The target is a fragment of a putative LRR receptor-like serine/threonine-protein kinase from Prunus yedoensis var. nudiflora. The site lies near the fragment's C-terminus and comprises a short helical stretch, a strand and the adjoining loops.

Target sequence: MEFLGIVCGHQHKRVTVLDLQSRQLKGRLSPHIGNLSFVRTLHLQNNSFSSNIPQEIGHLFRLRKLDLGNSFFSGDIPVNISLCSSLEYLGLVGNNLSGKLPAEIGSLSMLQVLYARTI

The binder is a 119-residue nanobody, initially: QVQLVESGGGLVQAGGTLKLSCAASGSSIDDYVLAWYRQAPGKQRELVASILSDGSTAYADSVKGRFTISKDNAENTLYLRMNSLKPEDTAVYYCKALPEDSEEGGGYWGQGTQVTVSS

Folding the sequences together gives this model.
Amino acid sequence: MEFLGIVCGHQHKRVTVLDLQSRQLKGRLSPHIGNLSFVRTLHLQNNSFSSNIPQEIGHLFRLRKLDLGNSFFSGDIPVNISLCSSLEYLGLVGNNLSGKLPAEIGSLSMLQVLYARTI
Amino acid sequence: QVQLVESGGGLVQAGGTLKLSCAASGSSIDDYVLAWYRQAPGKQRELVASILSDGSTAYADSVKGRFTISKDNAENTLYLRMNSLKPEDTAVYYCKALPEDSEEGGGYWGQGTQVTVSS
């Protein structure tokens, strides 16, 4: 099995990069993604998740880069994404989201790149 | 690229009112995430209020009911009306702008305006 895109930290072998872009992944993005508390980069773009974005994404307080583009995510953008206070990059385009960007995203003081126009 | 210049700060007695302005130039702010932040001496910079292109707003709990964020797209200006000011509101106030769909990184910050609330 080809298992690419996982990088662990040097001290505790914890996942810091999860890059599963363009892997033909399907189904629901698990709320357990929020348990990866050391993740700094989460790249899930170009898949076929077709589920809601779990509120538990907000548990990733070290997250700097989040790309969920082109993956058929549906429903609302969770307000809890504003809890990812280190976030620098947020990509949401190319999904079936409701188009309701929560104003709380203004709390992301480190955010430098936002792709959300077509939601 | 956008440049932001804050104005309207000053010294005011507790219970007073101030209106801050953030004049933008270089680009229209129509499709931007716009926010006011503040930083008191020895504290971290914190969100005060944000407003999105669709007019939706979010406020820090400490200012709800007292402060109002607004914008004038024709004047390319962001505002913060501050009522019932308290000494705890003393800080440098900054405006921030980030395009809602950014091709090239960059959140833009003003240089800040001082608000001092005396008892």
């Amino acid at each position: 099995m080809e298992f690419l895109g996982i990088v662990c930290g040097h001290q505790h072998k914890r996942v810091t990069v999860l890059d599963l872009q363009s892997r033909q992944l399907k189904g629901r993005l698990s709320p357990h993604i929020g348990n990866l508390s050391f993740v700094r980069t989460l790249h899930l773009q170009n898949n076929s998740f077709s589920s809601n974005i779990p509120q538990e994404i907000g548990h990733l307080f070290r997250l700097r880069k989040l790309d969920l583009g082109n993956s058929f995510f549906s429903g609302d953008i969770p307000v809890n994404i504003s809890l990812c206070s280190s976030l620098e990059y947020l990509g949401l385009v190319g999904n079936n989201l409701s188009g309701k960007l929560p104003a709380e995203i203004g709390s992301l003081s480190m955010l430098q790149v936002l792709y959300a126009r077509t939601i | 690229q956008v440049q932001l210049v804050e104005s309207g700060g000053g010294l005011v007695q507790a219970g007073g009112t101030l209106k801050l302005s953030c004049a933008a130039s270089g680009s229209s702010i129509d499709d931007y995430v716009l926010a006011w932040y503040r930083q008191a001496p020895g504290k971290q910079r914190e969100l005060v209020a944000s407003i999105l292109s669709d007019g939706s707003t979010a406020y820090a709990d400490s200012v709800k009911g007292r402060f109002t964020i607004s914008k004038d797209n024709a004047e390319n200006t962001l505002y913060l009306r501050m009522n019932s000011l308290k000494p705890e509101d003393t800080a440098v106030y900054y405006c921030k702008a980030l395009p809602e769909d950014s091709e090239e990184g960059g959140g833009y910050w003003g240089q800040g305006t001082q608000v001092t609330v005396s008892s």

Both chains are numbered sequentially, without an antibody scheme. All structures and binding effects are computed rather than measured.

## Trial 1: position 99

Pro99Gln, in the binder's CDR3, is predicted to favor binding. Proline grazes target Leu114, whereas glutamine has no lasting contact. Nearby backbone hydrogen bonds rearrange, suggesting an indirect effect through loop shape. The variant becomes the running best.

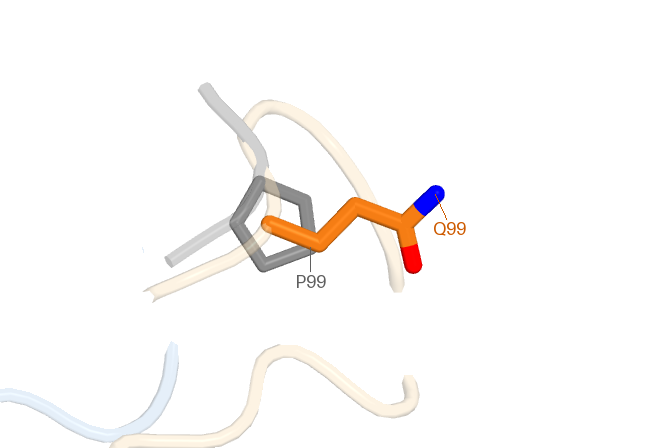
Pro99Gln, with the old side chain gray and the new orange; target residues, blue elsewhere, are too distant to appear. These views use one predicted model apiece and draw its polar contacts as dashes; the text follows the consensus of the predictions, so the two can differ.

## Trial 2: positions 101 and 102

Asp101Tyr with Ser102Ala renders the binder far less potent in prediction. Asp101 hydrogen-bonds to the backbone of target Leu114, Ala116 and Arg117, while Ser102 only brushes the strand. The variant cannot be placed reliably, so neither substitution can be blamed individually, and both are dropped.

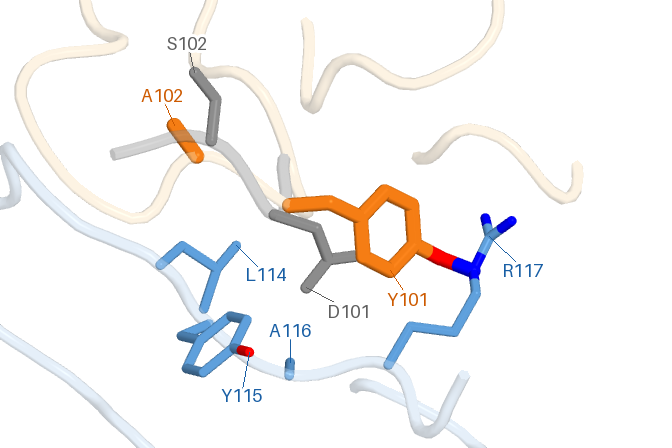
Asp101Tyr and Ser102Ala beside target Leu114 to Arg117.

## Trial 3: positions 98, 100 and 101

The binder is altered by Leu98Phe, Glu100Trp and Asp101Leu. Its modelled grip is greatly loosened, and the running best stands. Leu98 originally rests against target Leu111, Gln112 and Leu114. Larger side chains may crowd this strand, but no dependable complex emerges to show it.

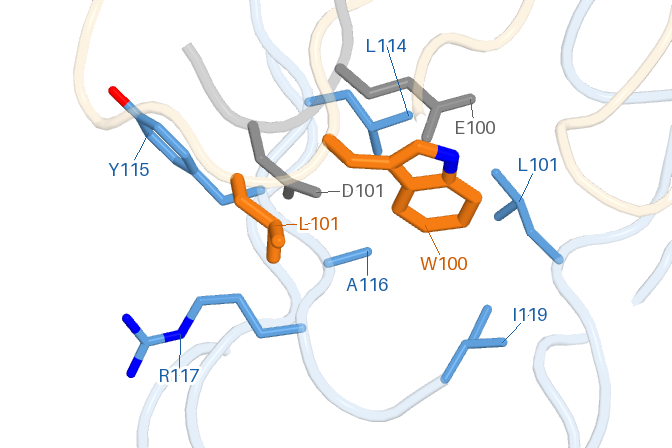
Asp101Leu and Glu100Trp near target Leu101 and Leu114 to Arg117.

## Trial 4: positions 50 and 107

Predicted engagement by the Ser50Leu, Gly107Tyr variant wanes sharply, leaving its placement uncertain. Leucine lacks the hydroxyl that lets Ser50 bond to the backbone of target Ala103, and tyrosine adds bulk near target Leu111 and Gln112. Either could be responsible; neither is kept.

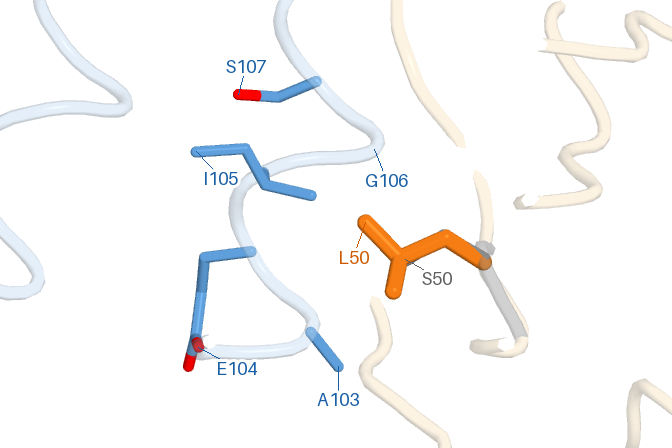
Ser50Leu, overlaid on the earlier pose, beside target Ala103 to Ser107.

## Trial 5: position 106

With Gly106Pro in place, the binder is expected to bind far worse. Binder Gly106 forms a main-chain hydrogen bond with target Gln112. The variant, which is discarded, has no convincing binding mode, perhaps because this pairing needs glycine's flexibility and small size.

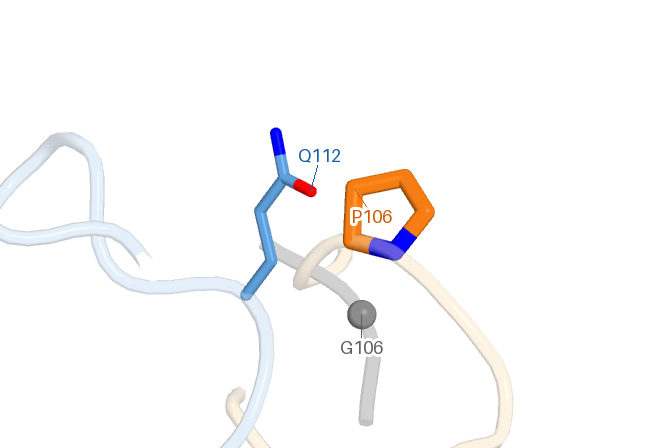
Gly106Pro beside target Gln112.

## Trial 6: positions 58 and 106

Ala58Met with Gly106Gln strongly disfavors predicted binding and is rejected. Ala58 sits against target Ala103 and Glu104, where methionine may not fit, and the glycine paired with target Gln112 is again replaced. Without a trustworthy structure, the cause remains open.

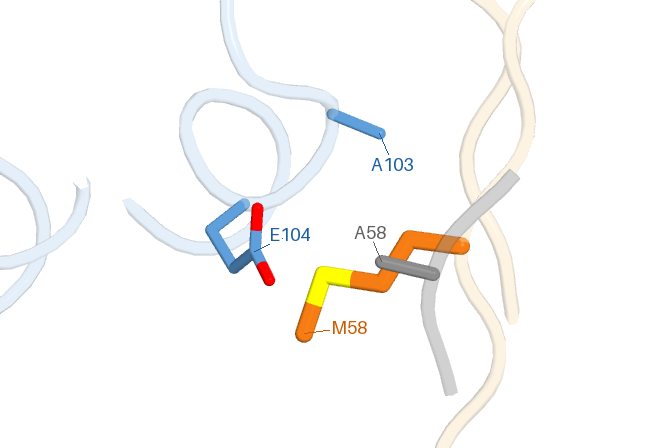
Ala58Met beside target Ala103 and Glu104.

## Trial 7: position 96

Lys96Leu renders the modelled binder much less potent, with no well-defined orientation on the target. Lysine hydrogen-bonds to the backbone of target Leu108 and Ser109. Leucine's side chain offers those carbonyls no donor, which probably explains the loss. Lysine stays.

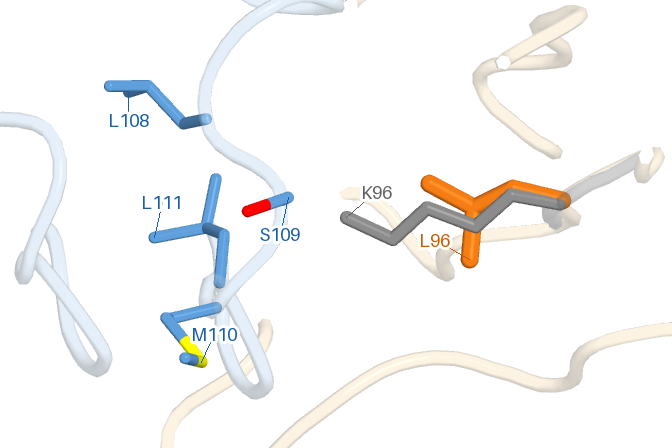
Lys96Leu, overlaid on the earlier pose, beside target Leu108 to Leu111.

## Trial 8: positions 103 and 107

The binder receives Glu103Arg and Gly107Ala, and its predicted grip tightens. Glu103 reaches target Tyr115 only through its own backbone, whereas arginine both hydrogen-bonds to that residue and lies against it, as suits a cation beside an aromatic ring. Alanine firms up a glancing contact with target Gln112. Either may help, and both are carried forward.

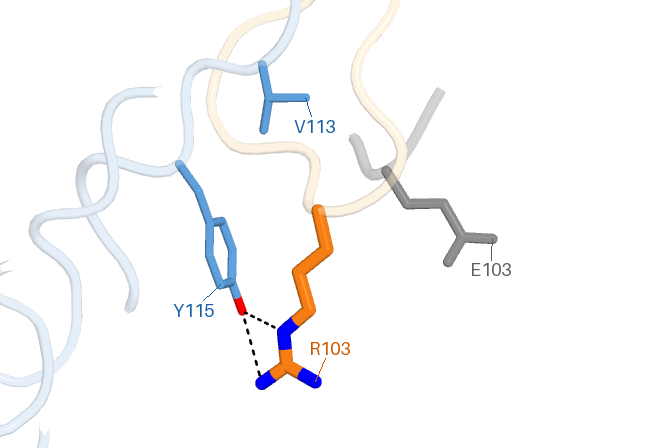
Glu103Arg beside target Val113 and Tyr115.

## Trial 9: positions 55, 99 and 101

Computed engagement by the Gly55Asp, Gln99Arg, Asp101Tyr variant intensifies, making it the running best. Position 101 exchanges hydrogen bonds to the target backbone for broader packing against target Val93, Tyr115 and Arg117. Positions 55 and 99 make little or no contact, so tyrosine is the likeliest contributor, although Trial 2 suggests that its value depends on its neighbors.

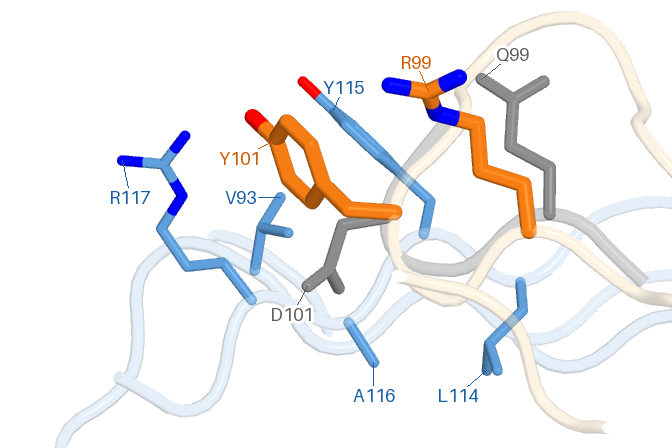
Asp101Tyr and Gln99Arg with target Val93 and Leu114 to Arg117.

## Trial 10: positions 101, 103 and 105

With Tyr101Arg, Arg103Tyr and Gly105Asp, the binder is predicted to bind far worse. Arg101 brings a positive charge close to target Arg117, a plausible repulsion. Tyr103 still meets target Tyr115 but lacks arginine's hydrogen bond, and Asp105 remains peripheral. None is retained.

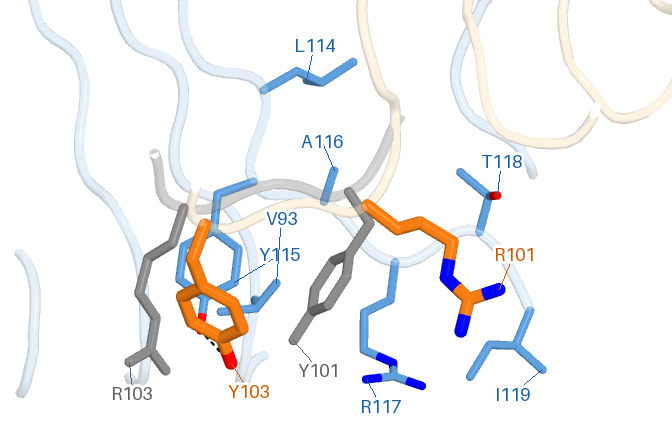
Tyr101Arg and Arg103Tyr near target Val93, Tyr115 and Arg117.

## Trial 11: position 52

Leu52Phe, in CDR2, heavily disfavors modelled binding and is set aside. The ring keeps leucine's contacts with target Leu101 and Ala103 and also reaches Ile105. However, binder Val33, Tyr37 and Ala58 each lose a contact, suggesting that the extra bulk displaces the surrounding interface.

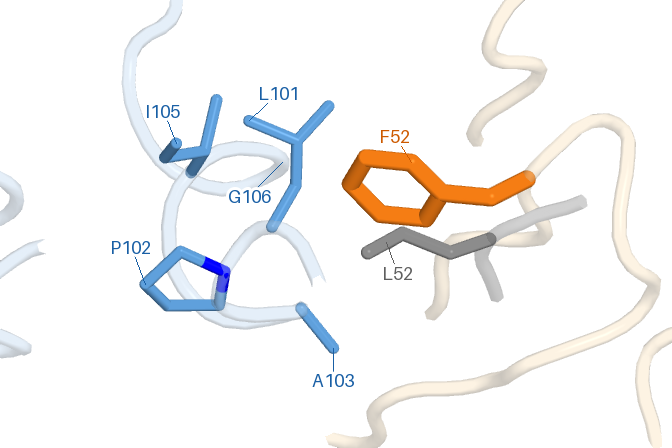
Leu52Phe beside target Leu101, Ala103 and Ile105.

## Trial 12: positions 56 and 99

Ser56Tyr with Arg99Lys lowers the binder's predicted potency. Tyrosine settles against target Ala103, which serine only skims, and position 99 stays marginal, while binder Glu100 loses its packing with target Leu101. These contacts do not clearly explain the decline. The running best is unchanged.

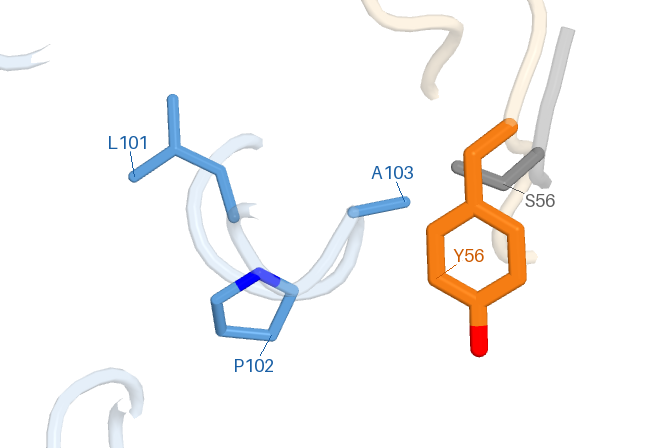
Ser56Tyr beside target Leu101 to Ala103.

## Trial 13: position 52

The binder is altered by Leu52Asn, and its computed grip stays about as it was. Asparagine retains contact with target Ala103 and trades packing against target Leu101 for a hydrogen bond to its backbone, apparently an even exchange. The substitution is not adopted.

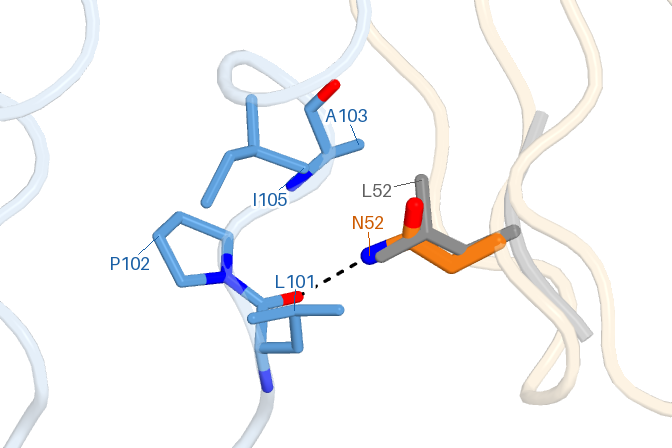
Leu52Asn beside target Leu101, Pro102 and Ala103.

## Trial 14: positions 52 and 100

Engagement by the Leu52Ile, Glu100Ile variant is predicted to intensify. Ile52 preserves the contacts with target Leu101 and Ala103, while Ile100 meets target Leu101 more lightly than glutamate does. The benefit may be indirect, since binder Tyr101 now pairs its backbone with target Leu114 and Ala116, although Ser102 loses its own pairing. Both substitutions join the running best.

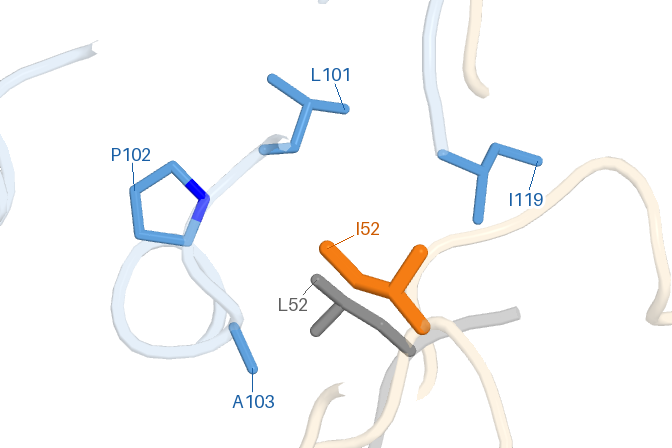
Leu52Ile near target Leu101, Ala103 and Ile119.

## Trial 15: positions 58, 101 and 105

Carrying Ala58Lys, Tyr101Glu and Gly105Leu, the binder is expected to bind worse. Lys58 keeps alanine's partners, and Leu105 leans on target Gln112. Glu101 forms a salt bridge with target Arg117 but gives up target Val93 and the backbone pairing, so charge may be a poor replacement for aromatic coverage. The set is dropped.

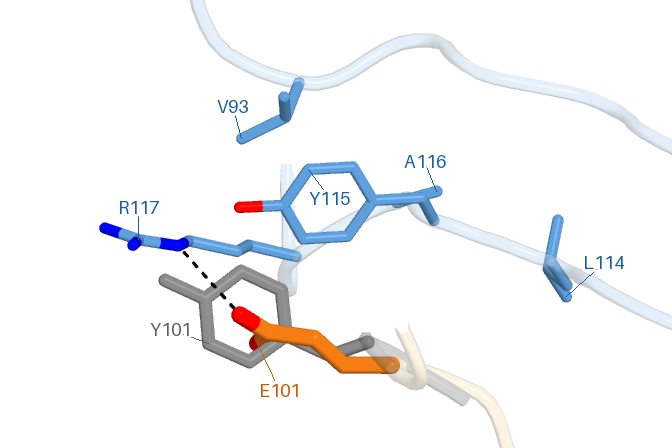
Tyr101Glu beside target Val93, Tyr115 and Arg117.

## Trial 16: positions 33 and 50

Val33Thr with Ser50Phe is computed to disfavor binding severely, and neither is kept. Val33 has only faint contacts, whereas Ser50 bonds to the backbone of target Ala103. No credible complex is obtained; as in Trial 4, a large nonpolar residue at position 50 may obstruct the helix.

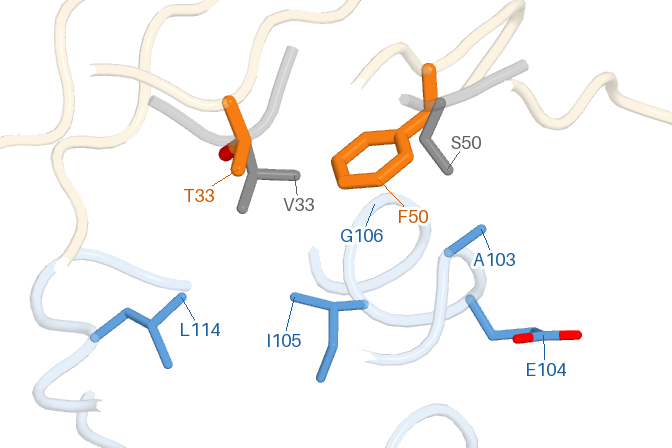
Ser50Phe and Val33Thr with target Ala103 to Gly106 and Leu114.

## Trial 17: positions 96 and 100

Lys96Tyr with Ile100Met renders the binder less potent in the model. Met100 gains a backbone bond with target Ala116, but Tyr96 loses lysine's bond to target Leu108, and binder Tyr101 stops packing against target Val93 and Tyr115. The losses presumably dominate, and the running best holds.

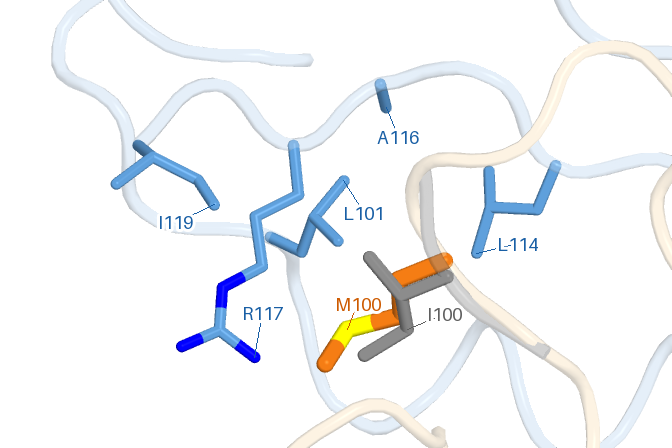
Ile100Met near target Leu101, Leu114 and Ala116.

## Trial 18: positions 52 and 99

Ile52Leu and Arg99Pro restore two starting residues, and the predicted grip loosens. Their own contacts are unchanged, but binder Tyr101 loses its backbone bonds to target Leu114 and Ala116 as Ile100 gains one to Ala116. Proline may constrain the loop unfavorably, consistent with Trial 1. Neither reversion is retained.

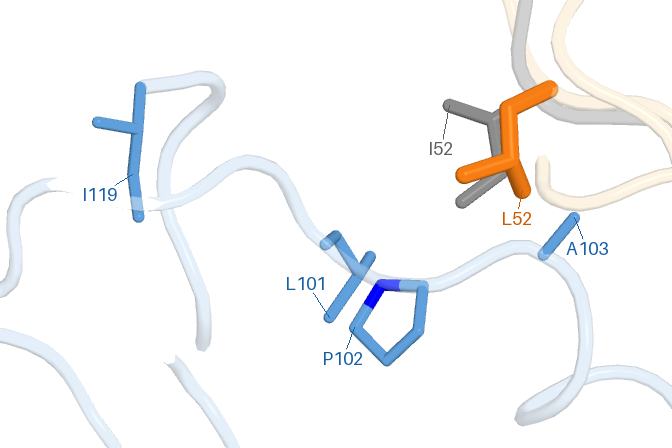
Ile52Leu near target Leu101, Ala103 and Ile119.

## What the predictions favor

The overall best design comes from Trial 14 and is predicted to bind far better than the start. It carries Leu52Ile, Gly55Asp, Pro99Arg, Glu100Ile, Asp101Tyr, Glu103Arg and Gly107Ala.

Final sequence: QVQLVESGGGLVQAGGTLKLSCAASGSSIDDYVLAWYRQAPGKQRELVASIISDDSTAYADSVKGRFTISKDNAENTLYLRMNSLKPEDTAVYYCKALRIYSREGGAYWGQGTQVTVSS

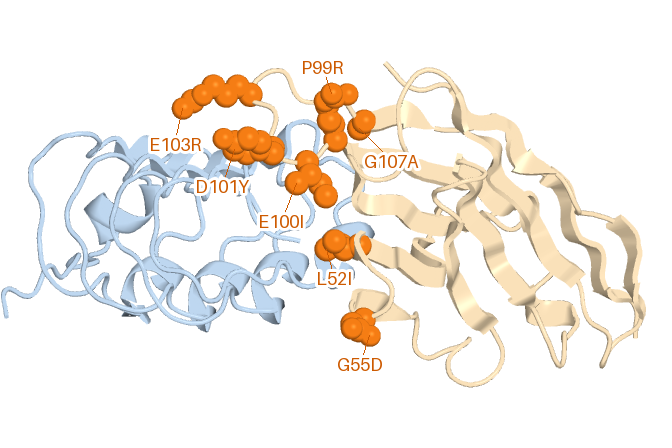
The final complex, with the target pale blue, the binder pale orange and the substituted side chains as orange spheres.

Around the target's helical stretch, the predictions favor side chains that hydrogen-bond to exposed backbone, namely binder Tyr37, Ser50, Ser56 and Lys96. Binder Leu47 and Ala58 supply nonpolar packing, alongside a medium-sized residue at position 52.

Along the strand, they favor aliphatic packing from binder Leu98, a tyrosine at 101 spanning target Val93, Tyr115 and Arg117, an arginine at 103 against target Tyr115, and the small binder residues Gly106 and Ala107 beside target Gln112. Several of these preferences are inferred from combined substitutions.

Single substitutions argue against proline at binder positions 99 and 106, phenylalanine at 52 and leucine at 96. Combined ones also suggest avoiding bulk at 50 and charge at 101, particularly a positive charge facing target Arg117.